# Substitutions in a minibinder against a Sutterella phage tail assembly protein

The target is a phage tail assembly protein from Sutterella, or possibly one domain of it.

Target sequence: MIYALTTPIEIAGKEVTELDLKEERLDTKLIKRLGFPFTVGADLTPAPRPSVCADYITRLAAISPSEVEKLSPRDFMAICWALISFFGEQAGSTSQD

Starting binder sequence: SDYQLRLLYGIVKRLREAHKDFGEEEIDEFERMLKIIYKNTDDEELKRLIEEILKEIDEIRSQ

This is the structural model for those sequences.
Amino acid sequence: MIYALTTPIEIAGKEVTELDLKEERLDTKLIKRLGFPFTVGADLTPAPRPSVCADYITRLAAISPSEVEKLSPRDFMAICWALISFFGEQAGSTSQD
Amino acid sequence: SDYQLRLLYGIVKRLREAHKDFGEEEIDEFERMLKIIYKNTDDEELKRLIEEILKEIDEIRSQ
């Protein structure tokens, strides 16, 4: 998924206006290594775990932890929600039984 | 809601694939999550899936 940043960041001296969050990198091995990027309470609404989400972002977008810290709070949280949505079923095949 | 249910279903399925390789702490967290979902959803298919996974977790712990 390509996420367009509302606040561009600098990576290696270049202005970056978007991140490629490679959903195909979200597999069982990554989940085993990093744990869960969210919690689920009685309201059944997942809540992001920011420190874990940051680790997922470094691996899905192939950027460093210090580069993740450059994200605006708004963009960081939006990416966390996008990450959680990657655990959801894909469109079409999951909209029925 | 339909979005919430699809998100929960996807989460449960993805973690089912991963839990075979979890350590004890991650298995405990997953089990806690499953029990919360089981108690609070009215979707029977999801409840049956969770029951299956909880049995798998119990089998792992009895090893």
């Amino acid at each position: 998924m390509i996420y367009a940043l509302t606040t561009p960041i600098e990576i290696a001296g270049k202005e970056v206006t978007e991140l490629d969050l490679k959903e195909e990198r979200l597999d069982t091995k990554l989940i085993k290594r990093l744990g869960f990027p969210f919690t689920v309470g009685a309201d059944l609404t997942p809540a992001p775990r920011p420190s874990v989400c940051a680790d997922y972002i470094t691996r899905l977008a192939a950027i460093s932890p210090s580069e993740v810290e450059k994200l605006s709070p708004r963009d960081f949280m939006a990416i966390c929600w996008a990450l959680i949505s990657f655990f959801g079923e894909q469109a079409g095949s999951t909209s029925q039984d | 809601s339909d979005y919430q249910l699809r998100l929960l279903y996807g989460i449960v399925k993805r973690l089912r694939e991963a839990h075979k390789d979890f350590g004890e702490e991650e298995i405990d967290e997953f089990e806690r999550m499953l029990k919360i979902i089981y108690k609070n959803t009215d979707d029977e298919e999801l409840k049956r899936l969770i029951e299956e996974i909880l049995k798998e977790i119990d089998e792992i712990r009895s090893q």

All structures and effects on binding described here are computed predictions, not measurements.

## L8R, Y9P and I36L

With L8R, Y9P and I36L in the binder, the modelled interface deteriorates sharply against the starting design, which remains the reference. Originally L8 rests on target L44 and I36 on target G41, but the variant cannot be placed reliably. Arginine brings charge to a nonpolar contact, and proline may disrupt helix 1.

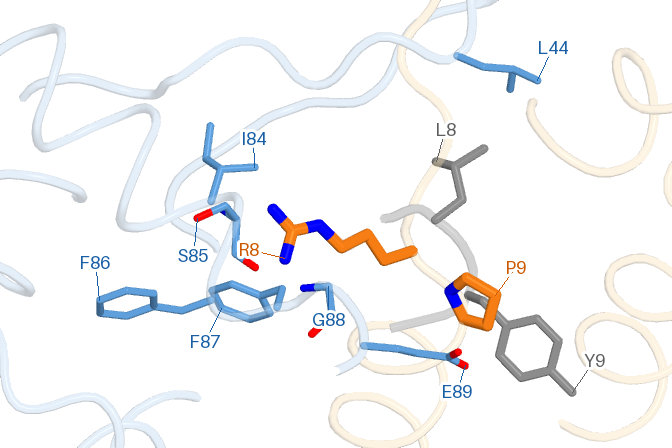
L8R and Y9P laid onto the reference pose near target L44 and I84 to E89, with old side chains gray, new ones orange and target residues blue. Throughout, dashed lines are the polar contacts of just the one model drawn; some don't hold up in repeat predictions, and the text doesn't count them.

## Q4R, D21G and F22L

Q4R, D21G and F22L improve the modelled interface and are carried forward. In the loop after helix 1, L22 keeps phenylalanine's contacts with target I31 and F36 and adds target K32, perhaps helped by the flexible glycine beside it. R4 retains only one of glutamine's hydrogen bonds, to the backbone of target D43. No substitution can be credited alone.

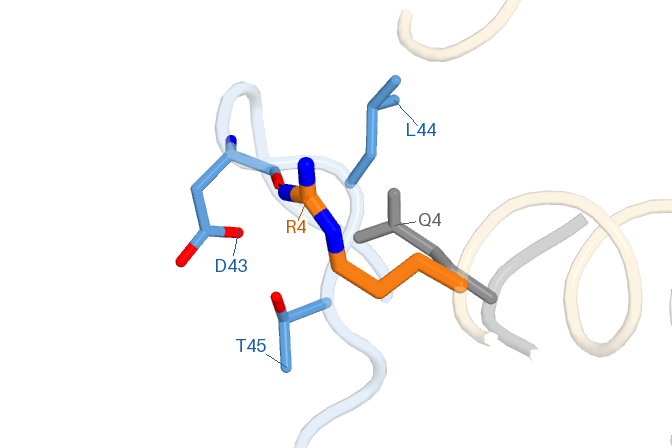
Q4R beside target D43, L44 and T45.

## L22V, E29L and I37V

A large deterioration follows L22V, E29L and I37V, leaving no dependable pose. In the reference, L22 meets target I31, K32 and F36, E29 meets target F36, and I37 lies against target V40 and L44. The shorter valines may loosen both patches, while L29 removes a charge from helix 2.

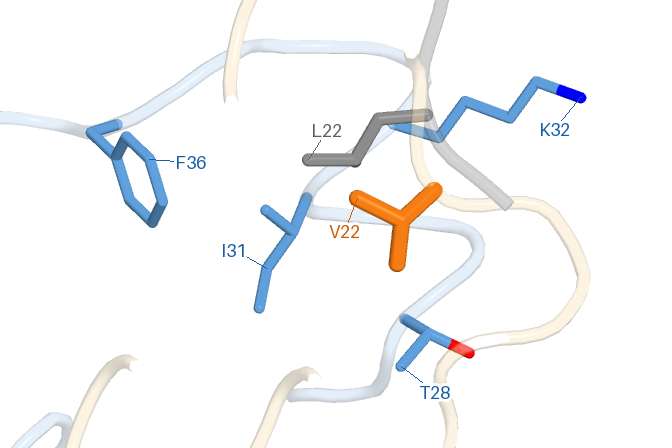
L22V near target T28, I31, K32 and F36.

## L7I, L8Y and R14K

The modelled interface deteriorates greatly with L7I, L8Y and R14K, all in helix 1, and the binder's placement becomes uncertain. Lysine may not reproduce arginine's hydrogen bonds to the target backbone at L26 and F86. Reshaping positions 7 and 8 could also spoil their fit against target P46, I84 and L44.

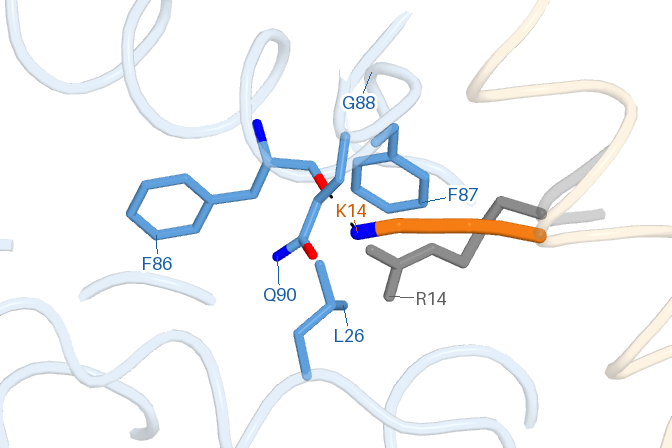
R14K near target L26, F86 and F87.

## L15K, E29D and M33I

Combining L15K, E29D and M33I makes the modelled interface much worse, and no reliable complex emerges. All three original residues touch target F36, with L15 also reaching target F87 and M33 target F38 and V40. Burying lysine among aromatic rings is a plausible cost, as is replacing flexible methionine with branched isoleucine.

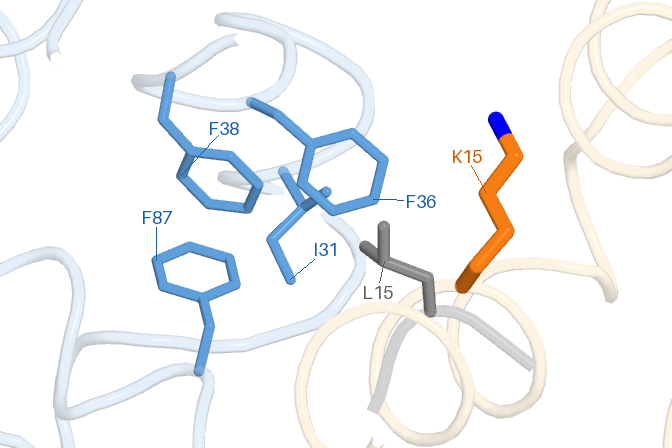
L15K among target I31, F36, F38 and F87.

## R14Y and T41I

With R14Y and T41I the modelled interface improves, and this variant becomes the reference. Y14 gives up arginine's backbone hydrogen bonds and lies against target I31 and F87. In the loop after helix 2, I41 packs against target L44, which threonine only grazed. Both changes suggest a benefit from nonpolar contact.

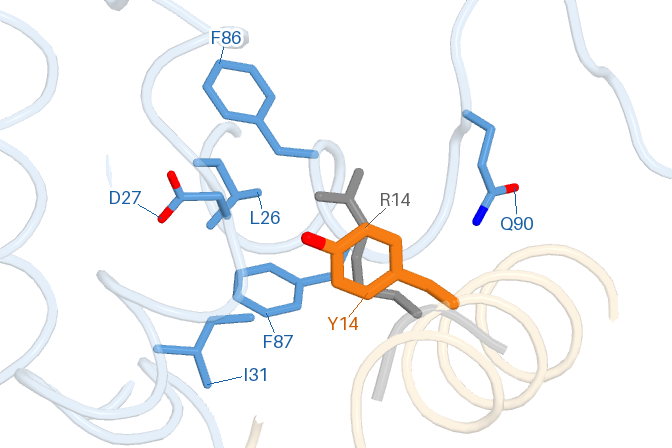
R14Y beside target L26, I31, F86 and F87.

## Y3E, G10A and E29Y

Y3E, G10A and E29Y cause a steep deterioration. New contacts do form: A10 meets target G88, and Y29 hydrogen-bonds to the backbone of target F38. However, I11 loses target F87 and L22 loses target T28, so the added bulk may displace existing packing.

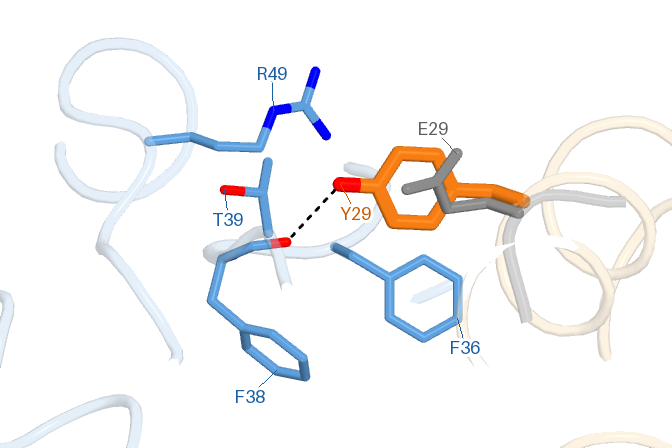
E29Y near target F36, F38, T39 and R49.

## H19L, E29D and E56D

An improvement comes with H19L, E29D and E56D, and all three join the reference. D29 stays against target F36, while positions 19 and 56 have no stable target contact before or after. Elsewhere, Y3 gains a hydrogen bond to target E89, Y14 reaches target L26 and E26 reaches target I31, although L22 loses some packing. The benefit may therefore be indirect.

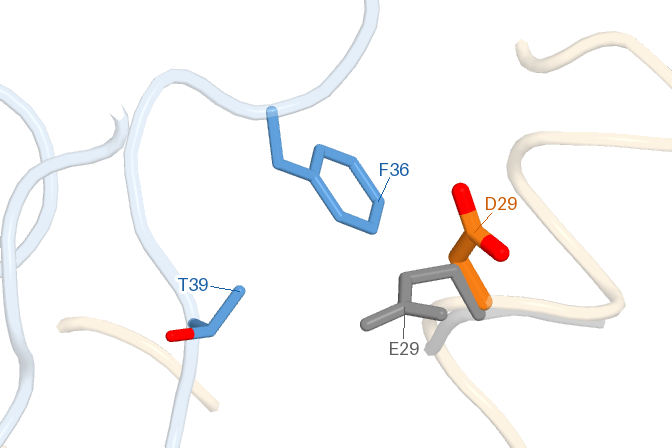
E29D beside target F36 and T39.

## I36V and I60V

I36V and I60V leave the modelled interface essentially unchanged and are not retained. V36 still touches target G41, and position 60 in helix 3 makes no lasting target contact, so both lost carbons appear dispensable.

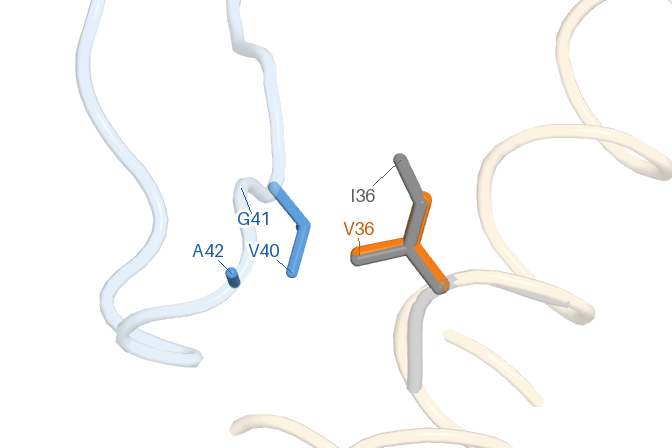
I36V beside target V40, G41 and A42.

## R6N and D29L

Under R6N and D29L, the modelled interface deteriorates severely. Position 6 only skims the target either way, and L29 still meets target F36, but Y3 loses its bond to target E89. These small shifts hardly explain the result, although leucine at 29 has now appeared in two much poorer variants.

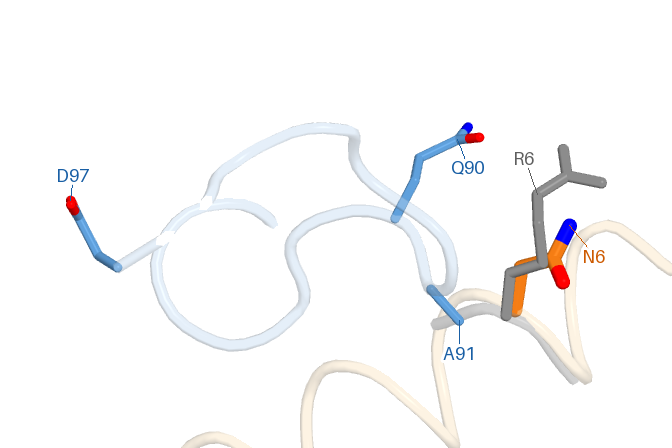
R6N near target Q90, A91 and D97.

## R4E and L15P

R4E and L15P bring a large deterioration. E4 loses arginine's hold on target D43 and L44, possibly repelled by the aspartate. P15 still touches target F36 but no longer target F87, and it probably distorts helix 1.

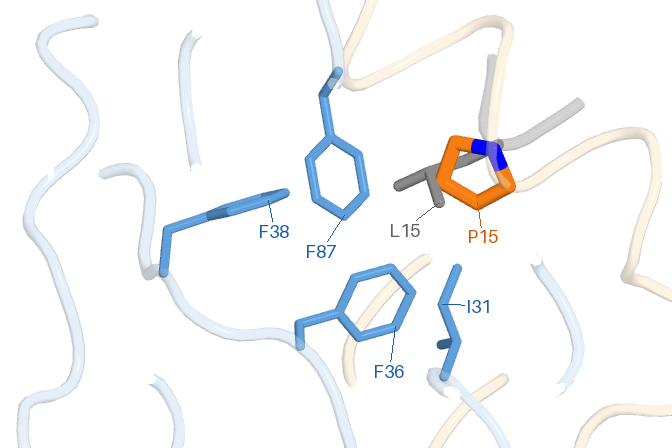
L15P among target I31, F36, F38 and F87.

## E26W, F30V and I41Y

The variant carrying E26W, F30V and I41Y deteriorates drastically and has no trustworthy pose. In the reference, E26 and F30 both contact target F36, and I41 covers target L44. The new rings may crowd these sites, while valine may leave a gap.

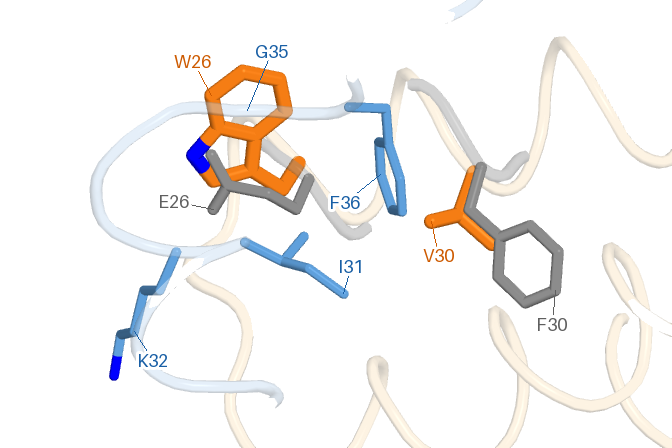
E26W and F30V near target I31, K32, G35 and F36.

## Y3F, G23E and E26L

After Y3F, G23E and E26L, the modelled interface is far poorer. Lacking the hydroxyl, F3 loses the hydrogen bond to target E89. L26 only brushes target I31 and K32, where glutamate packed, and leaves target F36. E23 finds no steady partner and may restrict the binder's loop.

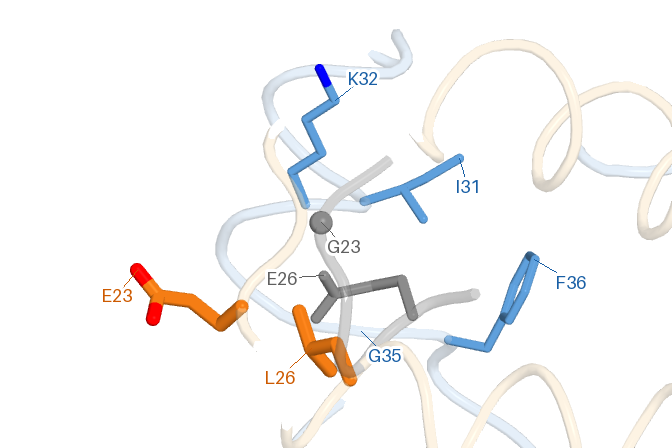
E26L and G23E near target I31, K32, G35 and F36.

## Y3Q, Y14M and G21D

The modelled interface deteriorates with Y3Q, Y14M and G21D. M14 keeps tyrosine's partners and D21 adds a hydrogen bond to target T28, but Q3 loses target E89 and E26 separates from target I31 and K32. These losses may outweigh the gains.

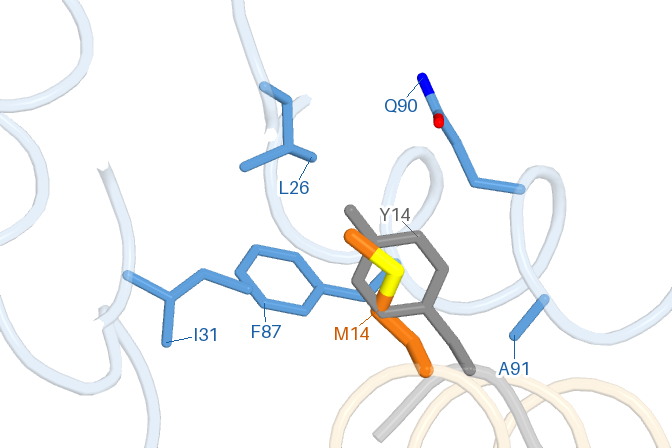
Y14M beside target L26, I31, F87 and Q90.

## L7V, E26V and I37Q

L7V, E26V and I37Q produce a sharp deterioration, with the binder's position unresolved. V7 may be too short to span target P46, I84 and G88, and V26 to span target I31, K32 and F36. Q37 puts a polar amide where isoleucine met target V40 and L44.

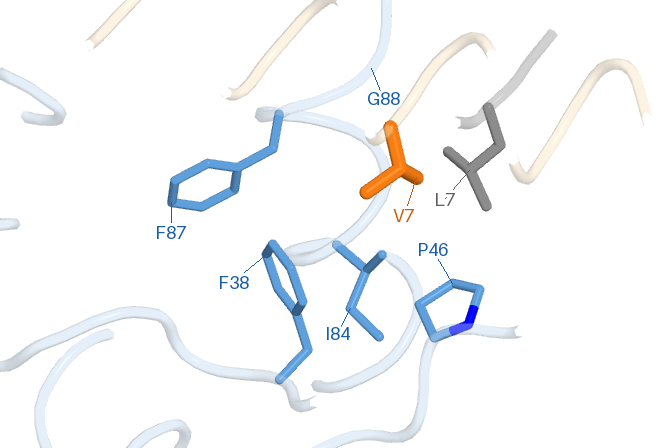
L7V near target P46, I84 and G88.

## I11M, L15T and G21H

Together, I11M, L15T and G21H make the modelled interface deteriorate greatly. M11 reaches target F36 but gives up target P46, and both it and T15 stop packing against target F87. New hydrogen bonds, from M11 to target F87 and H21 to target K32, involve backbone atoms and apparently cannot compensate.

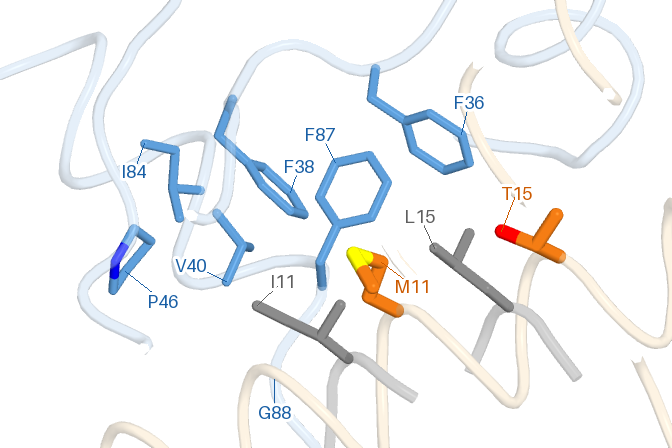
I11M and L15T among target F36, F38, P46 and F87.

## V12L, Y14R and I41T

Deterioration accompanies V12L, Y14R and I41T. R14 regains hydrogen bonds to the target backbone but loses target I31, and T41 scarcely reaches target L44. This reversal supports the value of Y14 and I41 as a pair, although L12, which has no stable target contact, could contribute.

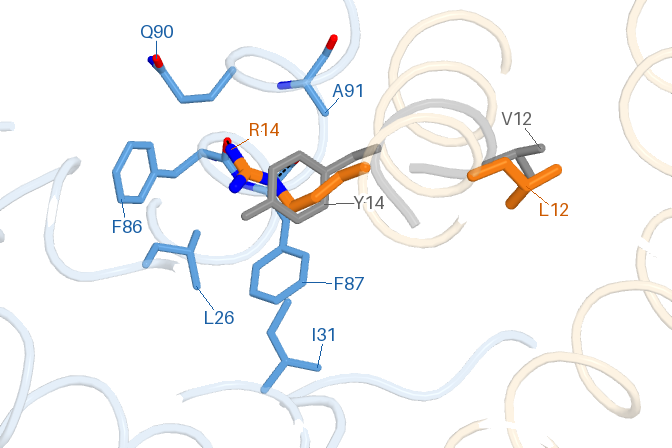
Y14R and V12L with target L26, I31, F86 and F87.

## Y3E, E26Q and I36T

The modelled interface holds about level with Y3E, E26Q and I36T, so the reference stands. Q26 keeps target K32 and F36, and T36 keeps target G41. E3 loses the bond to target E89, which suggests that this bond is not essential, despite its loss in several poorer variants.

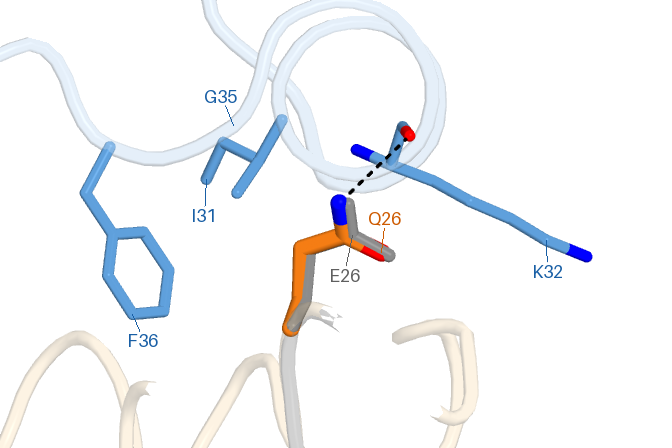
E26Q beside target I31, K32, G35 and F36.

## G21Y and N40S

With G21Y and N40S, the modelled interface deteriorates steeply. Y21 rests on target T28, and S40 trades packing on target A42 for a hydrogen bond to its backbone. Meanwhile Y3, L7 and Y14 lose contacts with target E89, G88 and L26 respectively, suggesting that helix 1 shifts.

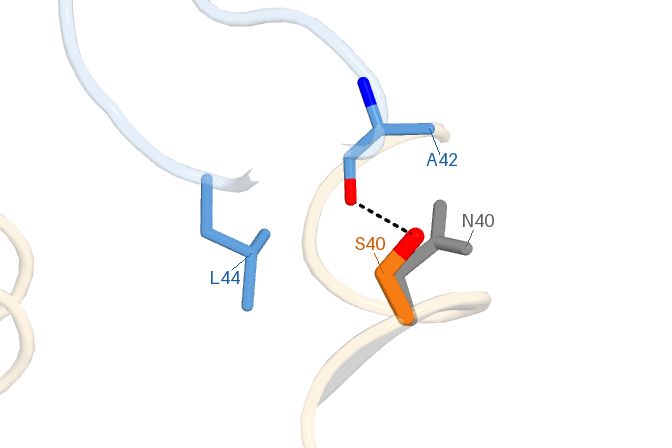
N40S beside target A42 and L44.

## Q4R, R14Y, H19L, D21G, F22L, E29D, T41I and E56D together

The best design carries these eight substitutions. Its interface is confidently modelled and greatly improved over the start.

Final binder sequence: SDYRLRLLYGIVKYLREALKGLGEEEIDDFERMLKIIYKNIDDEELKRLIEEILKDIDEIRSQ

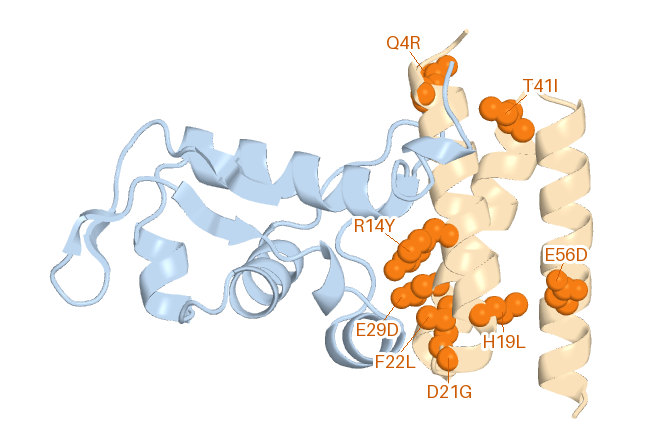
The final complex, with the target pale blue, the binder pale orange and side chains that differ from the start as orange spheres.

Because substitutions came in groups, preferences at single positions remain inferences. The predictions favor a largely nonpolar face on helix 1: L7, L8, I11 and L15 over target F36, F38, P46, I84 and F87, with tyrosine at 14 against target L26, I31 and F87. They also favor hydrophobic L22, F30, M33, I37 and I41 along target I31, F36, V40 and L44.

Around this core, the favored binder has arginine at 4 beside target D43, glycine at 21, glutamate or glutamine at 26, a short acidic residue at 29 and asparagine at 40. Binder positions 3, 36 and 60 tolerate some change. The predictions disfavor proline in helix 1, charged or polar residues in the nonpolar core, shortened core side chains, and hydrophobic replacements at 26 or 29. Overall, they favor preserving nonpolar packing over adding hydrogen bonds at its expense.